User: The target is a HigA family addiction module antidote protein from Enterobacterales: MTKHNPPHAGEIIADIMEDLDIGIRELARALAVAPSSASHMVAGLTSITPEMAIKLSAVLGSTPAMWLRIQAAYDLDRAEKAVDLSVLNSRYKPEPL
The starting antibody Fv is: VH: DVQLQESGPSLVKPSQTLSLTCSVTGDLVSRRSSSWIRKFPGNRLEYMGYVMRSGYKEYNPSLKSRISITRDTSKNQYYLDLNSVTTEDTATYYCANGIPKYWGQGTLVTVSA VL: DIVLTQSPATLSVTPGNSVSLSCRASQSIRNFLHWYQQKSHESPRLLIKFASTLESGIPSRFSGSGSGTDFTLSINSVETEDFGMYFCQQSKNFIATFGGGTKLEIK

The two are predicted to dock like this:
């Protein structure tokens, strides 16, 4: 599966910034956040909250749901690589055992 | 300098697939968004879609069931495929990247029986 | 969809005079509006980004103003090389939209 590394939302934000030729300070100003908050978000160090998804939709476009879906896809991919299914208790489906 | 050049057929029959190539020189196709824009008779411009350098894609909703934009980084090219064309798809097609900042020369594609 | 309405459709001007071109958005796009020039048989050229920021290499007789829904491109002392089509474009949405254009022609 060549599509198992979905981008974090910050990568998409950075792609838009590159296409629009804008920097962190202009993005932060547009989102009404501190420049450090914008920088951390673009670097993928913070998750997209519902509040930020609304702001991103208003500033960069699309919908809050789409921004949250981008974040969820990234989080799920990472979780699938970290979760060890072999330790799960299979006896929930009454086994036997 | 960044240069983009469209290539492909100038005449396509209705119901066929329109396939165009954008060749990029002076930059890597993987470094910027790769987009297609068309200009209809009467000077109306339509943004068709793009693929970002991260691999993220968006297509114009009016075209979403018919359009595909792909790229080949080894050839430094990207492509437009538009399925099931009609005469309403007659337009000058531009490849572009950036805002867009860089545009190709444009290629006229006529859809006619 | 964000609709951009440009007016007038055609603007006739004598070189040396100044003109203003209008672009109105159907909803607020803050300052994410860009202006392009397209001369006959040429590709569009970016003039102004973010409503008012002059792109590198563009003559200072071009300027942009506005925010929200109402935007203006101004050309001070029009030169013969300035005749052609002018388009506005919004980048607030992931899929951009363009205005219908204003043709600037010699009077």
């Amino acid at each position: 599966m060549t599509k198992h590394n979905p981008p974090h939302a910050g990568e998409i934000i950075a792609d838009i910034m590159e296409d629009l030729d804008i920097g962190i300070r202009e993005l932060a100003r547009a989102l009404a956040v501190a420049p450090s908050s914008a920088s951390h978000m673009v670097a993928g160090l913070t998750s997209i909250t519902p509040e930020m998804a609304i702001k991103l939709s208003a500033v960069l476009g699309s919908t809050p749901a789409m921004w949250l879906r981008i974040q969820a896809a990234y989080d799920l991919d990472r979780a699938e690589k970290a979760v060890d299914l072999s330790v799960l208790n299979s006896r929930y489906k009454p086994e036997p055992l | 300098d960044v240069q983009l050049q469209e290539s492909g057929p100038s005449l396509v029959k209705p119901s066929q697939t329109l396939s165009l190539t954008c060749s990029v020189t002076g930059d890597l196709v993987s470094r910027r968004s790769s987009s297609w824009i068309r200009k209809f008779p009467g000077n109306r411009l339509e943004y068709m879609g793009y693929v970002m350098r991260s691999g993220y894609k968006e297509y114009n909703p009016s075209l979403k069931s018919r359009i595909s934009i792909t790229r080949d980084t080894s050839k430094n090219q990207y492509y437009l495929d538009l399925n099931s064309v009609t005469t309403e798809d007659t337009a000058t097609y531009y490849c572009a990247n950036g805002i867009p900042k860089y545009w190709g020369q444009g290629t006229l594609v006529t859809v006619s029986a | 969809d964000i609709v951009l309405t440009q007016s007038p459709a055609t603007l006739s001007v004598t070189p040396g005079n100044s003109v203003s071109l209008s672009c109105r958005a159907s909803q607020s796009i803050r300052n994410f509006l860009h202006w392009y020039q397209q001369k006959s048989h040429e590709s569009p050229r970016l003039l102004i980004k973010f409503a008012s920021t002059l792109e590198s290499g563009i003559p200072s007789r071009f300027s942009g103003s506005g925010s929200g829904t109402d935007f203006t491109l101004s050309i001070n002392s029009v030169e013969t090389e300035d005749f052609g089509m002018y388009f506005c474009q919004q980048s607030k949405n992931f899929i951009a939209t363009f205005g219908g254009g204003t043709k600037l022609e010699i009077k």
Where do they meet?

Expert: At a mostly helical site. The heavy chain faces the target's acidic D15, E18 and D19 and nonpolar I12 and I16, while the light chain reaches target L20, D21 and the stretch around G61. Numbering is sequential along each chain. All structures and effects here are computed, and none has been confirmed by experiment.

User: What happens in the first trial, heavy S33T?

Expert: It is a predicted gain and becomes the working design. Threonine keeps serine's backbone and side-chain hydrogen bonds to target D19, while heavy R31 and R53 form salt bridges with target E18. The added methyl group may steady this CDR-H1 position.

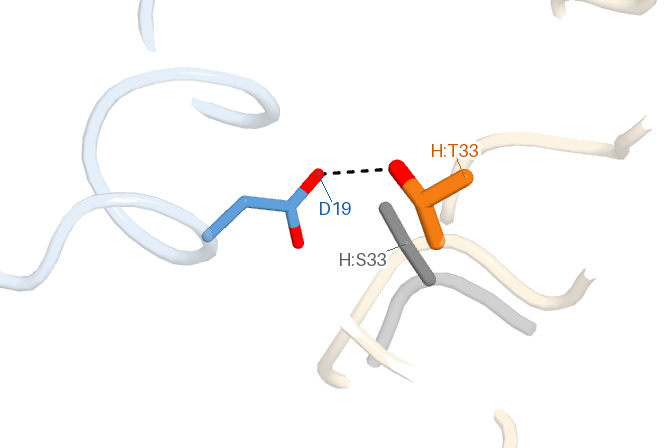
Heavy S33T beside target D19, with the old side chain gray, the new one orange and target residues blue. Throughout, dashed lines are the polar contacts of just the one model drawn; some don't hold up in repeat predictions, and the text doesn't count them.

User: And light K92Q?

Expert: This is predicted to impair binding, so lysine stays. Glutamine preserves the backbone pairing with target S62 but loses the side-chain hydrogen bonds to S57 and the S62 backbone. Light R30 shifts from target A58 to S57, apparently without compensating. Lysine's reach and charge may suit these oxygen atoms better.

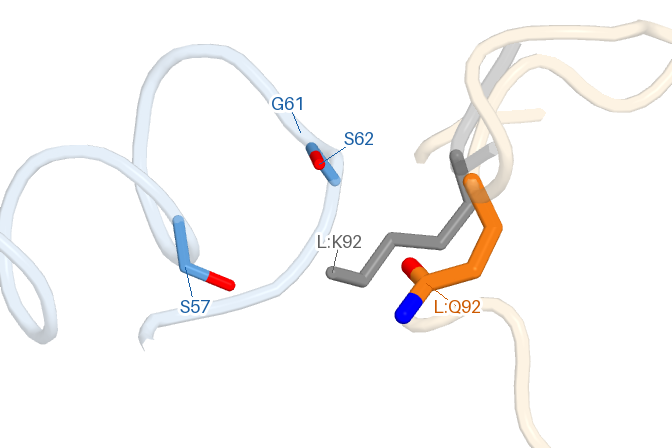
Light K92Q with target S57, G61 and S62.

User: What about heavy Y56F?

Expert: A predicted gain, which joins the working design. Both rings lie against target P7, I12 and I70, and light F94 trades target M66 for G61. Tyrosine's hydroxyl has no hydrogen bond to the target, so removing it plausibly suits this nonpolar patch.

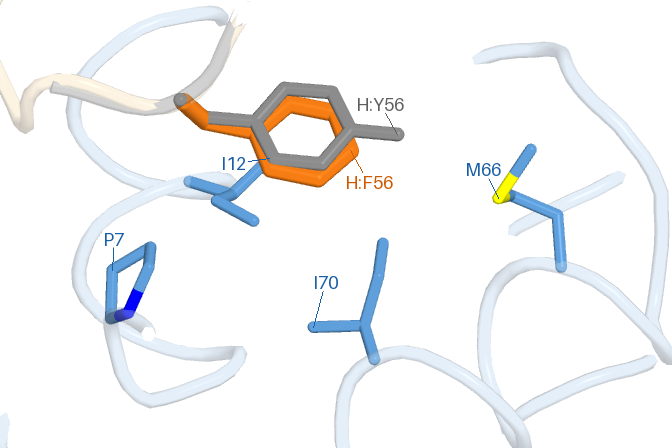
Heavy Y56F with target P7, I12, M66 and I70.

User: How does heavy F56D fare?

Expert: The result is a large predicted loss, and phenylalanine remains. The complex can no longer be modelled reliably, so its contacts are unknown. Replacing the ring that covers target P7, I12 and I70 with a small, charged group is probably costly.

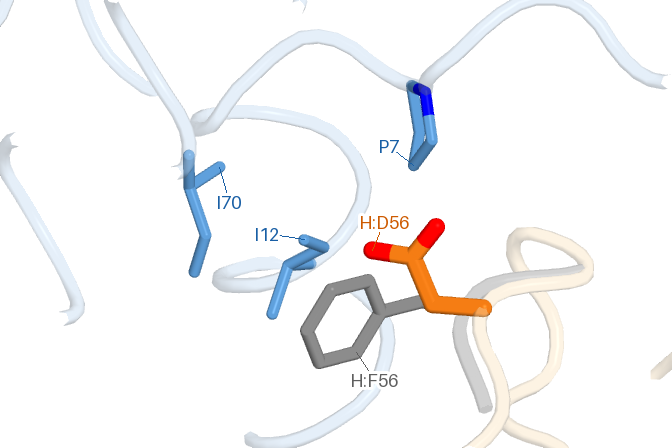
Heavy F56D, laid onto the earlier design's pose, with target P7, I12 and I70.

User: What does heavy T33G do?

Expert: It is predicted to impair binding severely and is discarded. Threonine's hydrogen bonds to target D19 vanish, leaving no consistent contact, and heavy R53 loses its salt bridge to target E18. Glycine lacks the hydroxyl and may also loosen the loop.

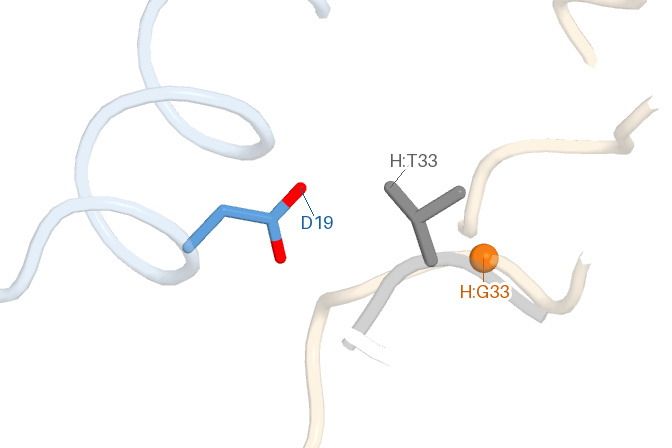
Heavy T33G beside target D19.

User: And the reversal, heavy T33S?

Expert: That brings a predicted loss, so threonine stays. The hydrogen bonds to target D19 persist, though heavy I99 stops resting against D19. Since serine bonds in the same way, threonine's advantage seems to lie in its shape.

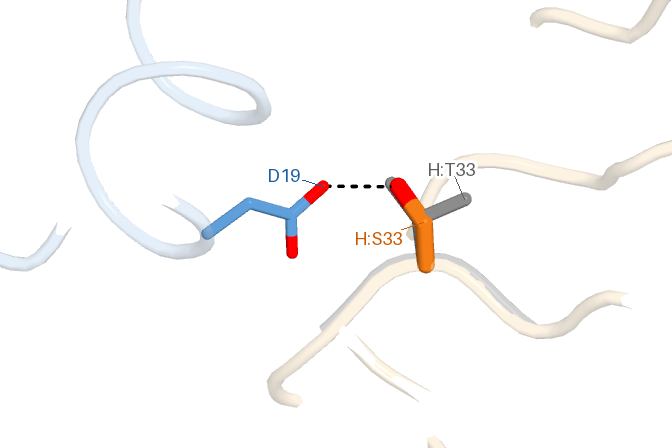
Heavy T33S beside target D19.

User: What comes of heavy T33R?

Expert: Arginine is predicted to impair binding and is not kept. It retains the backbone hydrogen bond to target D19 and replaces the hydroxyl's bond with a salt bridge. The charges match, but a long, flexible side chain may fit less well than a compact one.

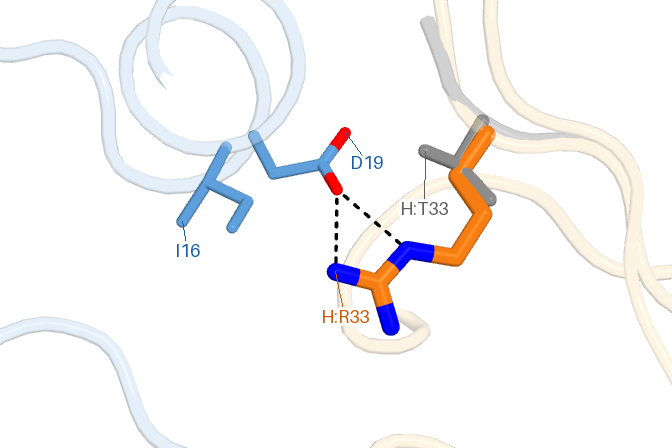
Heavy T33R with target I16 and D19.

User: How about heavy S54Y?

Expert: A large predicted loss leaves serine in place. Tyrosine still touches target E11 but gives up serine's backbone and side-chain hydrogen bonds to D15. Heavy R53 also loses target E18, and heavy F56 loses P7, although heavy K101 gains a salt bridge to D21. The ring is probably too bulky for this part of CDR-H2.

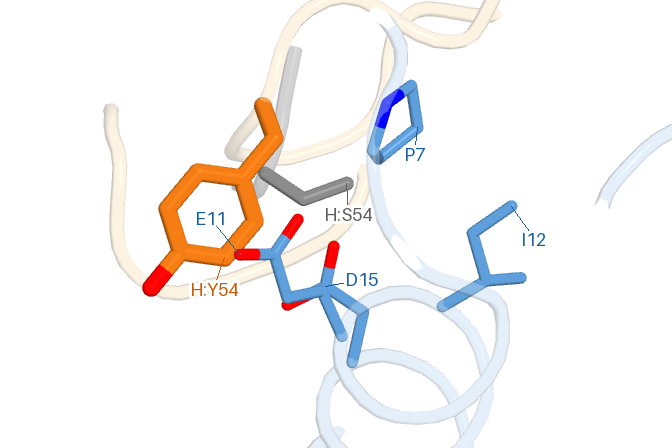
Heavy S54Y with target P7, E11, I12 and D15.

User: And light F50V?

Expert: The mutation gives a predicted loss and is dropped. Phenylalanine rests on target L20, which the shorter valine only grazes, suggesting that reach matters. Light K92 loses its bond to target S57. Target D21 gains a salt bridge with light K49 but also comes near the like-charged light E55.

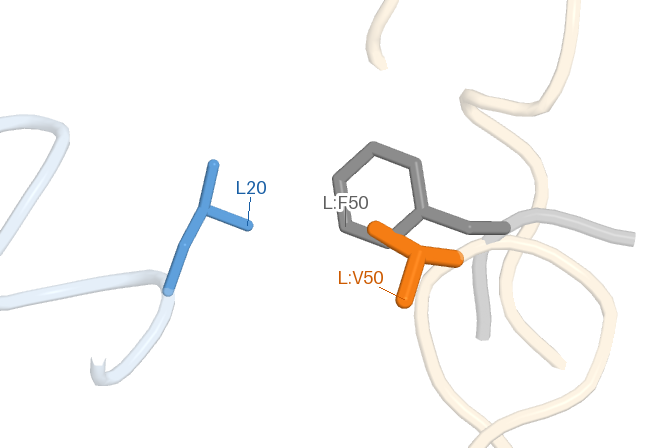
Light F50V beside target L20.

User: What is the effect of light F94W?

Expert: It is predicted to improve binding and enters the working design. Tryptophan keeps phenylalanine's contacts with target I16, G61, S62 and W67, extends to I12 and I70, and hydrogen-bonds to the L60 backbone. Its larger ring seems to fill the site better while supplying an NH donor. Heavy S54 also meets target P7, and heavy K101 pairs with D21.

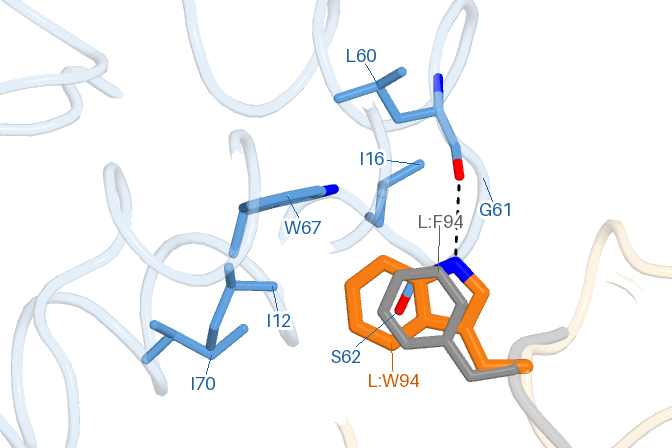
Light F94W with target I12, I16, L60, G61, S62, W67 and I70.

User: What about heavy R31Y?

Expert: No clear change is predicted, and arginine stays. Its packing and salt bridge with target E18 give way to a glancing touch. Heavy R53, I99 and K101 also lose contact with target E18, L20 and D21, respectively. The contacts don't explain why this costs so little.

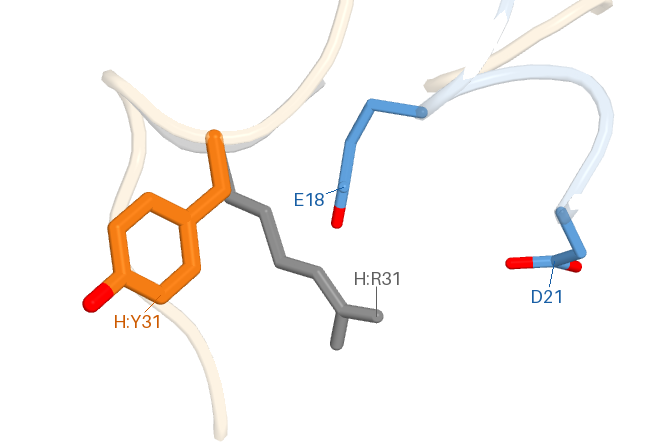
Heavy R31Y with target E18 and D21.

User: And heavy I99L?

Expert: Predicted binding is about the same, so the working design keeps isoleucine. Leucine only brushes target L20, where isoleucine sits snugly, and the salt bridge from heavy K101 to target D21 disappears. Neither contact appears decisive.

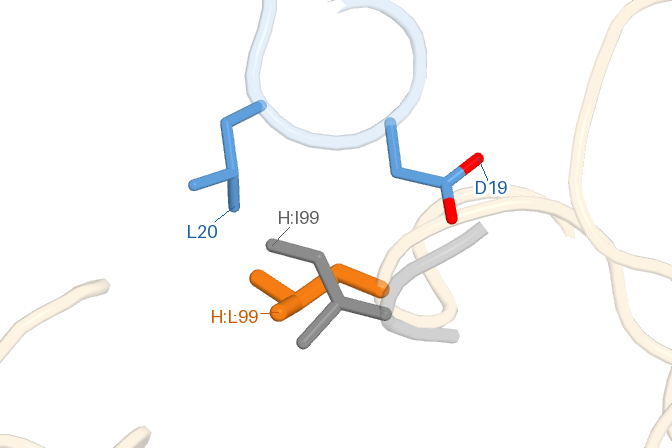
Heavy I99L with target D19 and L20.

User: How does light F32H do?

Expert: It is roughly neutral in the prediction and is not carried forward. Phenylalanine spans target A58 through G61, whereas histidine touches only V59 and L60. A smaller, more polar ring apparently covers enough.

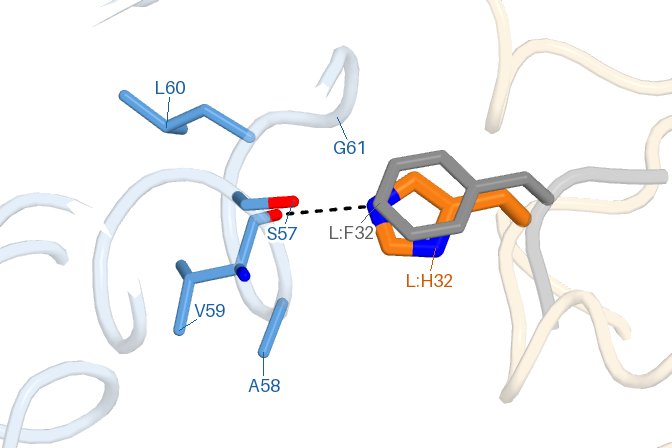
Light F32H with target S57, A58, V59, L60 and G61.

User: What about heavy T33R, now with light W94 present?

Expert: It is again a predicted loss, and threonine remains. Arginine forms a salt bridge with target D19 in place of threonine's hydrogen bonds, this time losing the backbone bond too. Heavy I99 and K101 lose target L20 and D21. Its bulk may again be the obstacle.

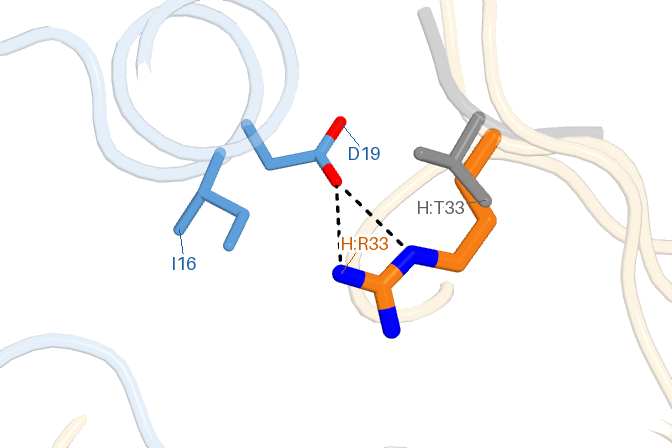
Heavy T33R with target I16 and D19.

User: And light W94S?

Expert: This is predicted to impair binding greatly, so tryptophan stays. Serine makes no lasting target contact, forfeiting the packing around target I12, I16, W67 and I70 and the bond to the L60 backbone. It is probably too small to reach them.

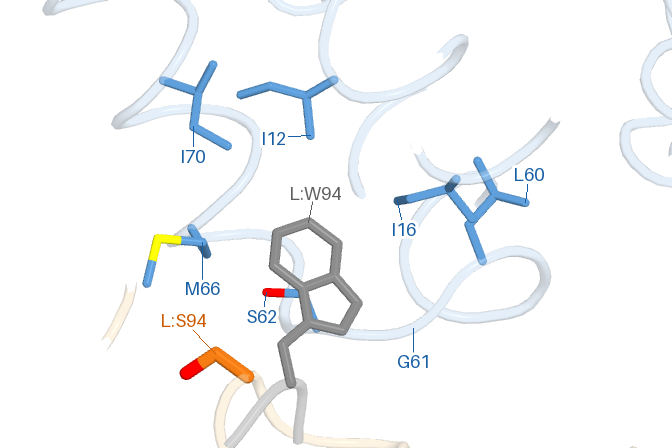
Light W94S with target I12, I16, L60, G61, S62, M66 and I70.

User: Which design is best overall?

Expert: The one carrying heavy S33T + heavy Y56F + light F94W, a large predicted gain over the start, with a confidently modelled interface: VH: DVQLQESGPSLVKPSQTLSLTCSVTGDLVSRRTSSWIRKFPGNRLEYMGYVMRSGFKEYNPSLKSRISITRDTSKNQYYLDLNSVTTEDTATYYCANGIPKYWGQGTLVTVSA VL: DIVLTQSPATLSVTPGNSVSLSCRASQSIRNFLHWYQQKSHESPRLLIKFASTLESGIPSRFSGSGSGTDFTLSINSVETEDFGMYFCQQSKNWIATFGGGTKLEIK

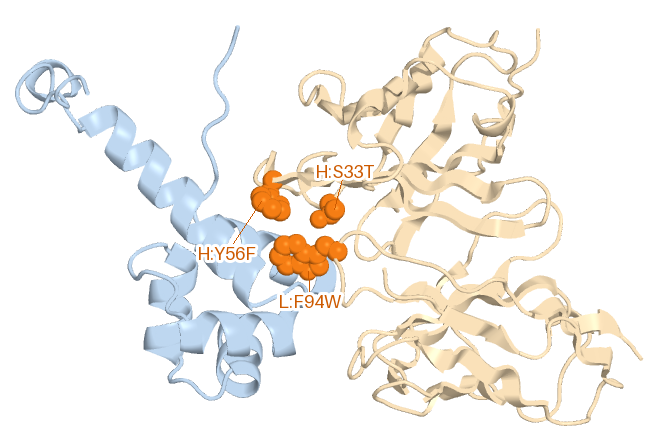
The whole final complex, with the target pale blue, the binder pale orange and side chains that differ from the start as orange spheres.

User: What does this target want from a binder?

Expert: The predictions favor aromatic rings on its nonpolar surface: tryptophan at light 94 against target I12, I16, W67 and I70, phenylalanine at heavy 56 against P7, I12 and I70, and phenylalanine at light 50 against L20. On the acidic helix they favor small hydroxyl side chains, with threonine at heavy 33 for target D19 and serine at heavy 54 for D15. At light 92, lysine is preferred to glutamine for reaching target S57 and S62. Heavy 31, heavy 99 and light 32 each tolerate the substitution tried.

The predictions argue against shrinking the rings at light 94, light 50 or heavy 56, especially to small polar or charged residues, and against glycine or arginine at heavy 33 and tyrosine at heavy 54. At target D19, a compact hydrogen-bonding side chain is favored even over one that offers a salt bridge.